A surface that mixes arginines, lysines and glutamates with apolar side chains asks a binder to manage charge and shape at once. Here that surface spans helices and loops of a nitroreductase domain-containing protein, and the binder is an antibody Fv. Every structure and binding outcome below is a computer prediction, not a measurement.

Target sequence: MDFITLAKSRYSVRNYSERQIEKDKLDKILEAAHIAPSARNKQSARIYVVQSTEGIEKLRSLTRCAYNAPTILMIGYEESEQYRNEMEEGILSGQQDASIVATHMMLEAAELGLGSVWVDGFPNTETAEAFHLPKSVKLVCLMPVGYAADDAKPAPMHEKYRPIEEMVKIL

Starting Fv: VH: EVQLVESGAEVKKPGSSVKVSCKASGYTYTDYIMHWVRQAPGQGLEWMGGIIPDIEETYYAQKFQGRVTITADESTSTAYMELSSLRSEDTAVYYCAREEWIGSRMEVVWGQGTTVTVSS VL: QSALTQPASVSGSLGQSVTISCTGTSSNGGKLKNVSWYQQHPGKAPNLMIYEKKRASGVSNRFSGSKSGNTASLTISGLQAEDEADYYCSSEYSPNKHVFGGGTKLTVL

Folding the sequences together gives this model.
């Protein structure tokens, strides 16, 4: 399968089967995260795999967007290890590093026949505190991962794109 | 502060359709679901369905599948519920309700309710 | 079916505590999910009181929620006259699909 075909076939899955992802598939998703690029190779991303009943229920109490997935990834960055652009104040790589890693994981999950969804709608700091993460770790997204339920389908907006010329200009 | 204002009361004949609107003020389109809930006279609450307006994904209770259509128009901050093939048992107050989150604390905003009366 | 079972009525005296139960059926996998509690006074729209164990904004700490097995409970302590209302539980039995209990009428004696 070529990459564009894979990228087009991926969609946000919001209804999952109860089947847990296999360890070898989880390991491949984590490998995709491990080899992802980062600013100046700082590798500031941090990944927390939540699979316990207690952890999943805790996330469901914090946001409606945890859905019924059997695995939820929490992806963030270590604030002290991010690249800081000395040429322009306020340009920091943490969210970028975490987002690159999360995108690699999302696409690898799709290649493995798994569904996922990128969740922004959660209380980032409160969630990190609830899981006792180091204070210096900033969460960027949640990513429920699992097998799509038999009746899962793309949302109506999934293939609605802005015209490419509004995003791309050749200079 | 989100407020929801529903369209006015309606009297309908059996076999017809009704379309109730729910306009939000202060509303921002998000991942939050807009619910439709009805209550027949002297009866309990009944969830009919909902929509997540940003992605236009709809959900229906099985009882109403095939008779209810829920839509949203982001340009006017308005959601709609249309119920077809009306019967006398569809006489009820129809509420819209929207989830809103302040951190991990959920809040639900309700419309004032729309009375729909189905009589011959 | 996924109906939620609530007692039709409960009563308590001013200043006492009452507990309203909400029990799920086996058809939703036998488990309550993402339980909410609503209060409704006559002629008015419902109000969210509790989502899971967290009170909605402005809700008195006299209201608390709990869950054990497939039963959720709403406890109202220090009963006041204003607490006389109908109370509904709800469950998210499938992502973004909901069901209400039949409701419980609370009478304050």
């Amino acid at each position: 399968m070529d990459f564009i075909t894979l990228a087009k076939s991926r969609y946000s899955v919001r209804n999952y089967s109860e089947r847990q992802i296999e360890k070898d598939k989880l390991d491949k998703i984590l490998e995709a995260a491990h080899i992802a690029p980062s600013a100046r190779n700082k590798q500031s991303a941090r990944i927390y795999v939540v699979q316990s009943t207690e952890g999943i229920e805790k996330l469901r109490s914090l946001t409606r967007c945890a859905y019924n997935a059997p695995t939820i990834l929490m992806i963030g960055y270590e604030e002290s290890e991010q690249y800081r652009n000395e040429m322009e104040e306020g340009i920091l790589s943490g969210q970028q590093d975490a987002s690159i890693v999360a995108t690699h994981m999302m696409l690898e999950a799709a290649e493995l026949g798994l569904g996922s969804v990128w969740v922004d709608g959660f209380p980032n700091t409160e969630t990190a505190e609830a899981f006792h993460l180091p204070k210096s770790v900033k969460l960027v997204c949640l990513m429920p991962v699992g097998y799509a339920a038999d009746d899962a389908k793309p949302a109506p907006m999934h293939e609605k794109y802005r015209p490419i010329e509004e995003m791309v200009k050749i200079l | 502060e989100v407020q929801l204002v529903e369209s006015g009361a309606e009297v309908k004949k059996p076999g017809s359709s009704v379309k109730v609107s729910c306009k939000a003020s202060g509303y921002t389109y998000t991942d939050y679901i807009m619910h439709w809930v009805r209550q027949a006279p002297g009866q309990g609450l009944e969830w009919m369905g909902g929509i997540i307006p940003d992605i236009e994904e709809t959900y229906y209770a099985q009882k109403f599948q095939g008779r209810v259509t829920i839509t949203a128009d982001e340009s006017t901050s308005t959601a709609y519920m249309e119920l077809s093939s009306l019967r006398s048992e569809d006489t009820a107050v129809y509420y819209c309700a929207r989830e809103e989150w302040i951190g991990s604390r959920m809040e639900v905003v309700w419309g004032q309710g729309t009375t729909v009366t189905v009589s011959s | 079916q996924s109906a939620l079972t609530q007692p039709a009525s409960v009563s308590g005296s001013l200043g006492q505590s009452v507990t309203i139960s909400c029990t799920g059926t086996s058809s939703n996998g036998g488990k309550l999910k993402n339980v909410s509690w609503y209060q409704q006074h006559p002629g008015k729209a419902p109000n969210l009181m509790i989502y899971e164990k967290k009170r909605a904004s402005g809700v008195s700490n006299r209201f608390s929620g709990s869950k054990s097995g497939n039963t959720a409970s709403l406890t109202i302590s220090g009963l006041q006259a204003e607490d006389e209302a109908d109370y509904y539980c709800s469950s998210e039995y499938s992502p973004n699909k909901h069901v209400f209990g039949g409701g419980t009428k609370l009478t304050v004696l």

Numbering is sequential along each chain. Binder residues are marked heavy or light, and all others belong to the target.

The first mutant is heavy E57M/light K33R. Heavy E57, in CDR-H2, forms a salt bridge with R14, and light K33, in CDR-L1, sits near the like charge of R60. With both swaps installed, the Fv is predicted to be a superior binder, and both are kept. Heavy M57 rests against A155, while light R33 still faces R60. Apolar contact may be worth more than the lost salt bridge, but neither swap is tested alone.

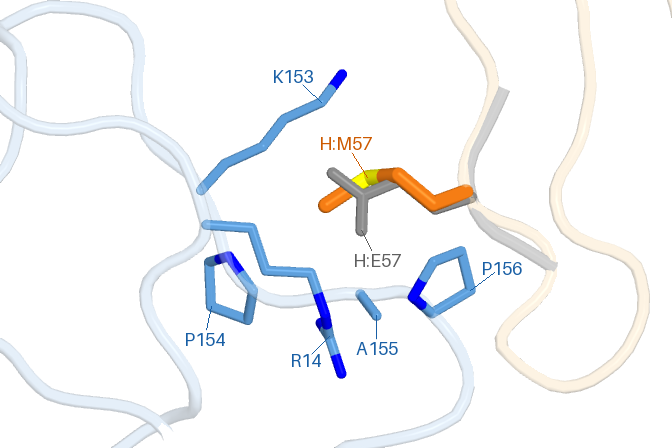
Heavy E57M near target R14, A155 and P156, with the old side chain gray, the new one orange and target residues blue. Throughout, dashed lines are the polar contacts of just the one model drawn; the text counts only contacts that most of the models share.

Next comes heavy I33W/E56I. Heavy I33, in CDR-H1, has no steady contact; heavy E56, in CDR-H2, lies against P156 and pairs with K160. The swaps hurt predicted binding and are dropped. Heavy W33 reaches R64 and light N96 hydrogen-bonds to the R14 backbone, but heavy I56 only grazes P156 and M157. Losing the K160 salt bridge is a plausible cost, though the bulky tryptophan may share the blame.

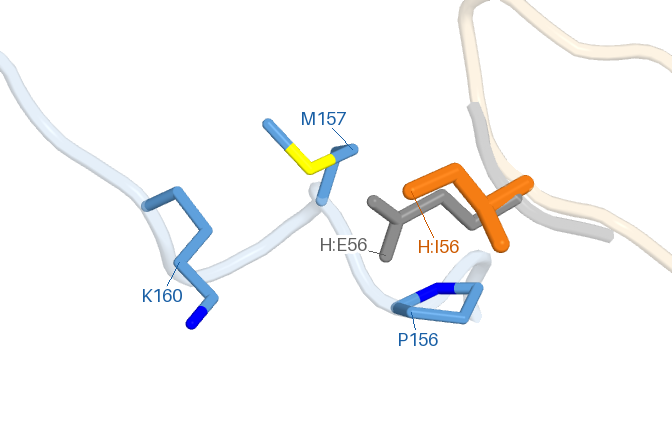
Heavy E56I with target P156, M157 and K160.

Heavy W101S/light N34Q replaces a CDR-H3 tryptophan lying against T63 and R64 and a CDR-L1 asparagine that just brushes R60. In the model, this weakens binding. Light Q34 contacts R60 and hydrogen-bonds to its backbone, while heavy S101 hardly reaches R64. The new bond probably cannot replace the broad indole surface.

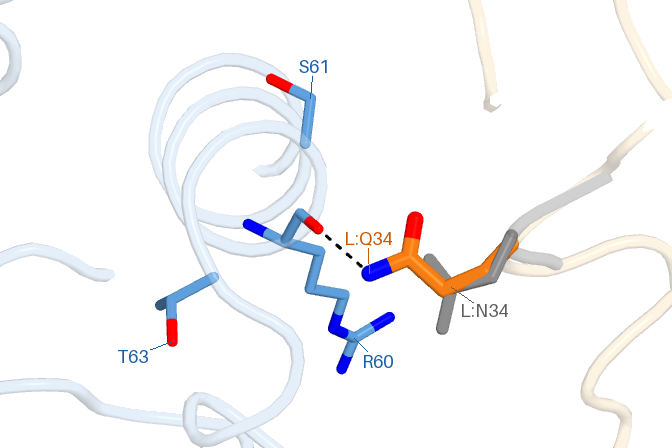
Light N34Q beside target R60, S61 and T63.

In heavy I55R/light P95N, the outgoing CDR-H2 isoleucine touches R14 and A155, and the CDR-L3 proline touches N15, Y67 and N68. The predicted hold on the target loosens sharply. Heavy R55 hydrogen-bonds to Y67 but brings its positive charge against R14, and light N95 keeps only N15. Repulsion and lost packing may both contribute.

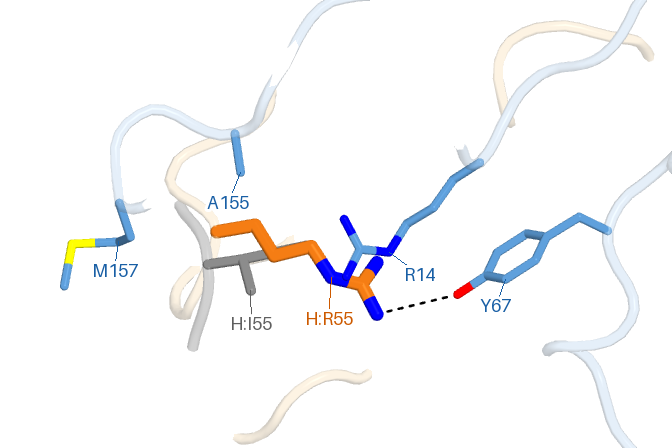
Heavy I55R among target R14, Y67, A155 and M157.

Heavy I55Y/S104R changes the same isoleucine and a CDR-H3 serine that contacts L62 and hydrogen-bonds to E126. If these swaps are made, binding is expected to be poorer. Heavy Y55 keeps R14 but loses A155. Heavy R104 lies along E126 and pairs with E129, while heavy W101 picks up L62. The larger side chains may fit less well despite the added salt bridge.

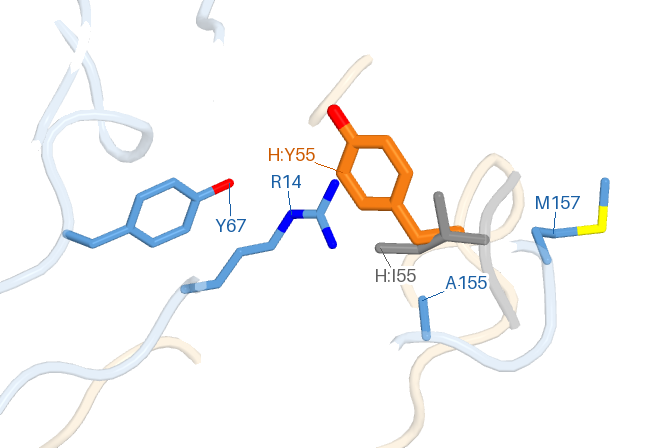
Heavy I55Y with target R14, Y67, A155 and M157.

Heavy E99N/light N34E removes a CDR-H3 glutamate that rests on and salt-bridges R64, and puts an acid where light N34 skims R60. Set against the best design so far, its computed binding is far inferior. The model cannot place this Fv reliably, so no contacts are available to explain the drop.

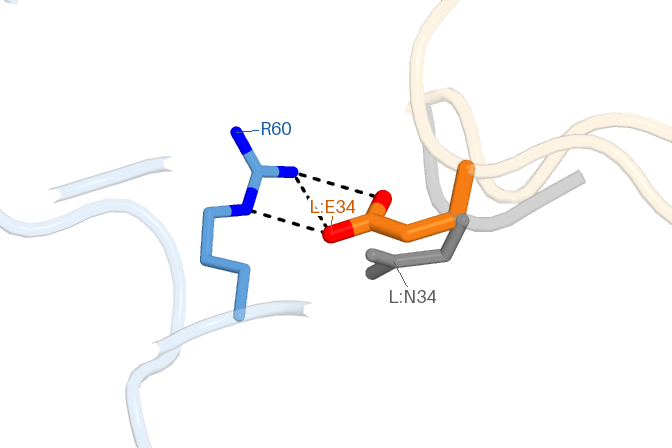
Light N34E and target R60.

Heavy I33V trims a CDR-H1 side chain that has no steady contact. With it installed, the Fv is predicted to be an equivalent binder, so isoleucine stays. Heavy V33 touches R64, and heavy E56 gains M157. R64 trades its salt bridges with heavy E99 and light E92 for one with heavy D31, suggesting that it can accept different acidic partners.

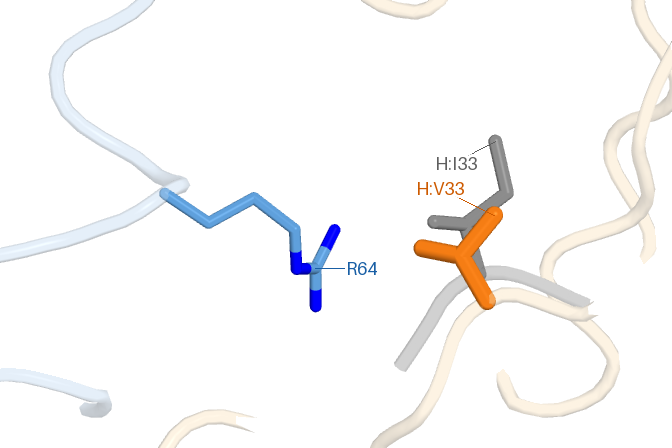
Heavy I33V next to target R64.

The next mutant combines heavy D54E with light G29N/P95A. Heavy D54, in CDR-H2, grazes M157; light G29, in CDR-L1, has no stable contact; light P95 meets N15, Y67 and N68. The set neither helps nor hurts predicted binding and is left behind. The first two positions gain nothing, and light A95 loses Y67. Heavy D31 pairs with R64 and heavy W101 adds S61 and L62, but heavy I55 leaves A155, and the salt bridges from heavy E99 to R64 and light K54 to E126 open. Gains and losses may cancel.

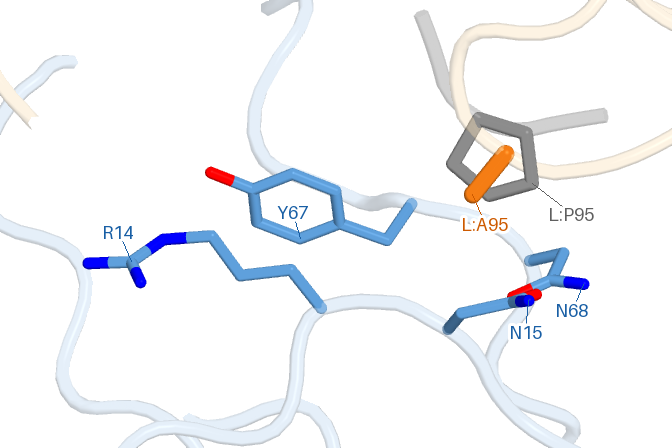
Light P95A with target R14, N15, Y67 and N68.

Heavy I52D puts an acid at a CDR-H2 position with no steady contact. The swap strengthens modelled binding and is carried forward. Heavy D52 and heavy D31 now both salt-bridge R64, replacing heavy E99 and light E92. Heavy M57 adds P156 and heavy W101 adds S61, although light K54 loses E126. The two aspartates probably offer the guanidinium group a better geometry than the glutamates do.

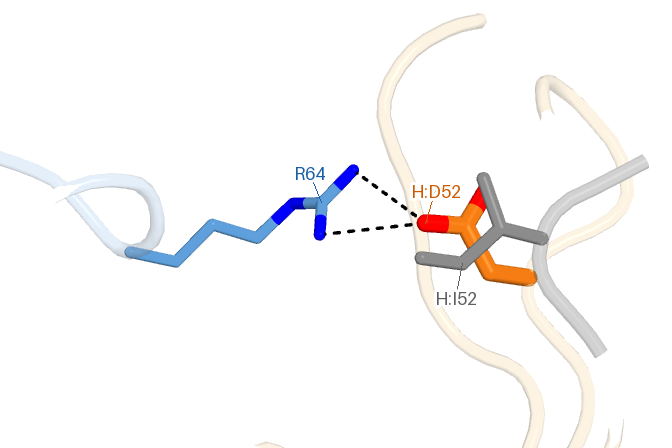
Heavy I52D beside target R64.

In heavy E99Y/light R33D, the glutamate by now only brushes R64, and the arginine lies against R60 despite their like charges. With these swaps, the predicted hold loosens. Light D33 does pair with R60, but heavy Y99 finds no steady partner, heavy M57 loses P156, and heavy W101 loses S61 and L62. One attractive charge pair apparently fails to cover the lost packing.

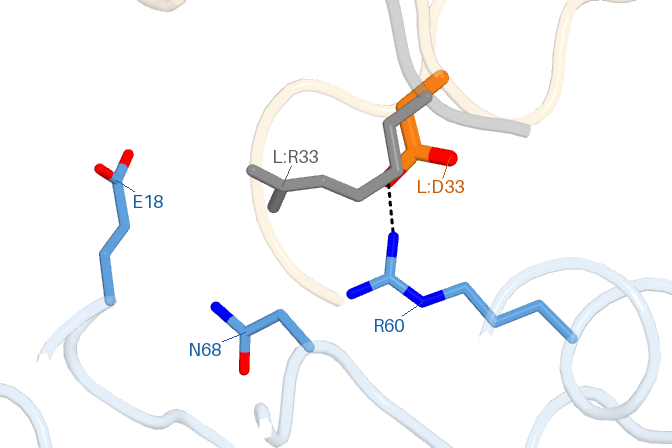
Light R33D among target E18, R60 and N68.

Heavy E100Q neutralizes a CDR-H3 residue with no lasting target contact. If it is made, binding is expected to be comparable, and the best design so far stands. The glutamine is equally unengaged, which likely explains why.

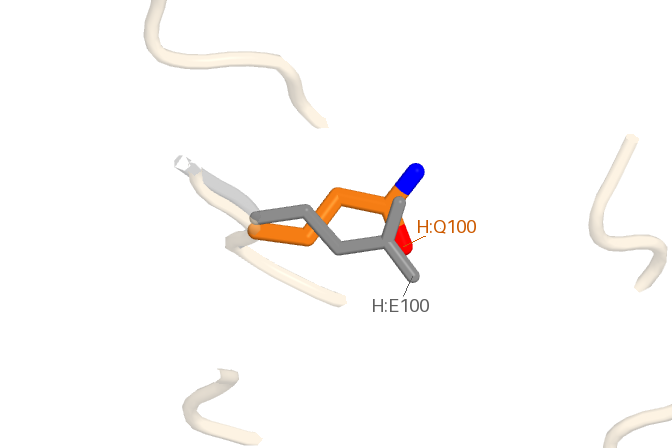
Heavy E100Q, with no target residue close enough to draw.

Heavy I55W enlarges the isoleucine resting on R14. Compared with the best design so far, its predicted binding is inferior. Tryptophan also rests on R14, so the contacts do not explain the loss. Excess bulk would be consistent with the arginine and tyrosine mutants at this position too.

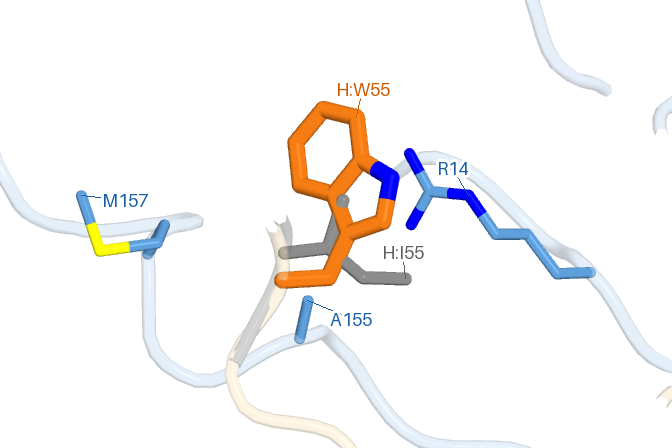
Heavy I55W near target R14, A155 and M157.

Light R33Y/S94N replaces the arginine against R60 and a CDR-L3 serine that skims N15. With both installed, the Fv is modelled as an inferior binder. Light Y33 stays on R60, and light N94 hydrogen-bonds to N15 and touches N68. Light Y51 and light E52 reach S61, and light K54 regains E126, while light P95 loses N68. These mostly added contacts leave the result unexplained.

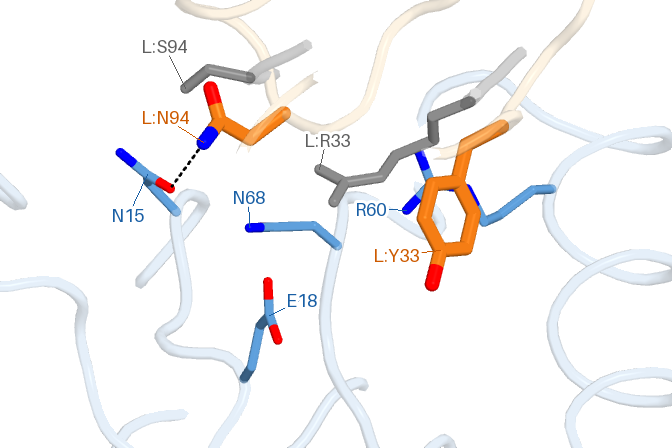
Light R33Y/S94N with target N15, E18, R60 and N68.

Light E92Q neutralizes a CDR-L3 acid that no longer contacts R64. It neither helps nor hurts computed binding and is not kept. Light Q92 also lacks a partner, so the charge seems dispensable here. Elsewhere, light R33 meets E18 and light N96 hydrogen-bonds to D151, while heavy M57 loses P156 and light P95 loses N68.

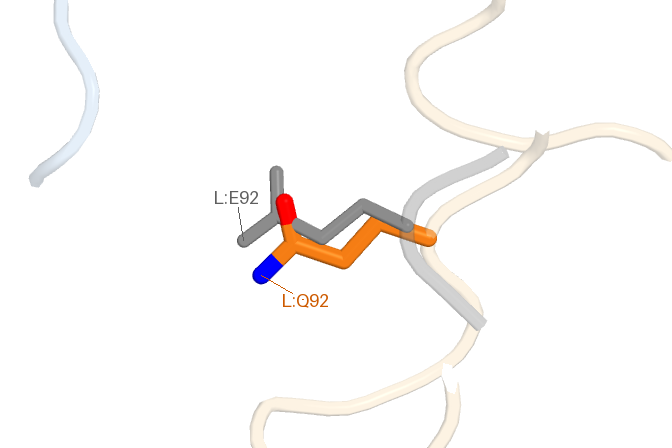
Light E92Q, with no target residue in drawing range.

Heavy Y29S/E100Q/M106K alters one CDR-H1 and two CDR-H3 residues, none in steady contact with the target. Together they strengthen predicted binding, and all are kept. The new side chains make no steady contact either, so any effect is presumably indirect, perhaps through loop shape. Heavy E100Q alone makes little difference, which points to the other swaps or to the combination.

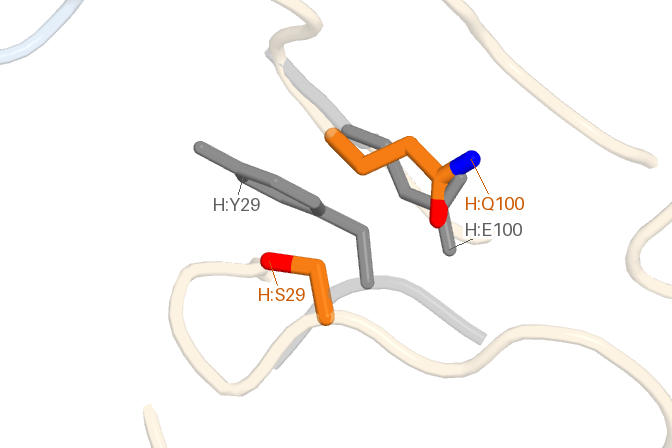
Heavy Y29S/E100Q, with no target residue near enough to show.

Heavy D31N takes the charge off a CDR-H1 aspartate paired with R64. The predicted hold is essentially unchanged, and aspartate stays. Heavy N31 hydrogen-bonds to R64, which may suffice while heavy D52 supplies a negative charge.

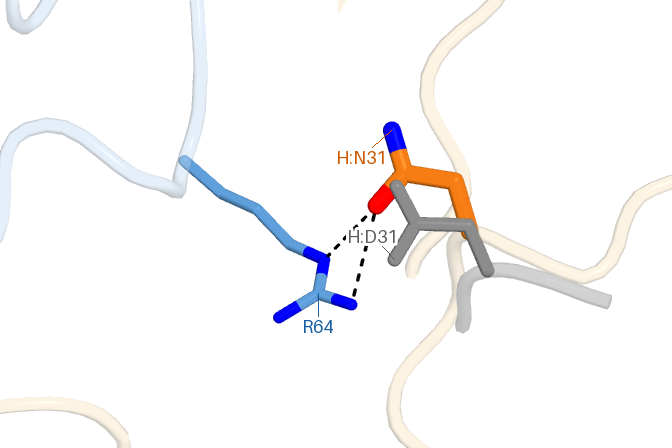
Heavy D31N beside target R64.

The best design overall carries heavy Y29S/I52D/E57M/E100Q/M106K and light K33R. Its interface is confidently modelled, and its predicted binding is far better than that of the starting Fv.

Final Fv: VH: EVQLVESGAEVKKPGSSVKVSCKASGYTSTDYIMHWVRQAPGQGLEWMGGIDPDIEMTYYAQKFQGRVTITADESTSTAYMELSSLRSEDTAVYYCAREQWIGSRKEVVWGQGTTVTVSS VL: QSALTQPASVSGSLGQSVTISCTGTSSNGGKLRNVSWYQQHPGKAPNLMIYEKKRASGVSNRFSGSKSGNTASLTISGLQAEDEADYYCSSEYSPNKHVFGGGTKLTVL

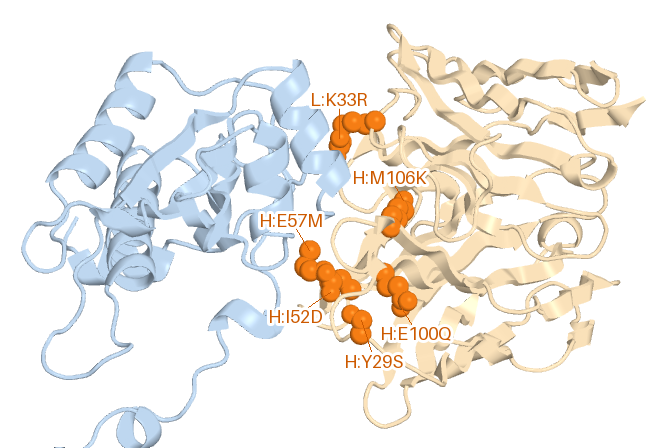
The whole final complex, with the target pale blue, the binder pale orange and side chains that differ from the start as orange spheres.

The predictions favor a binder that surrounds R64, with an aspartate at heavy 52, an aspartate or asparagine at heavy 31, and a tryptophan at heavy 101 spanning S61 to R64. In CDR-H2 they also favor a compact hydrophobic residue at heavy 55 against R14, an acid at heavy 56 for K160, and methionine at heavy 57 over A155 and P156. Heavy S104 at E126, light P95 at N15, Y67 and N68, and light R33 at R60 round out the preferred set. Of these positions, only heavy 31, 52 and 55 are tested singly, so the other preferences are less certain.

The predictions argue against large or positive side chains at heavy 55 and, more tentatively, against shrinking heavy W101 or removing the acid at heavy 56. They also caution against judging a swap by one new salt bridge or hydrogen bond without checking the packing lost around it.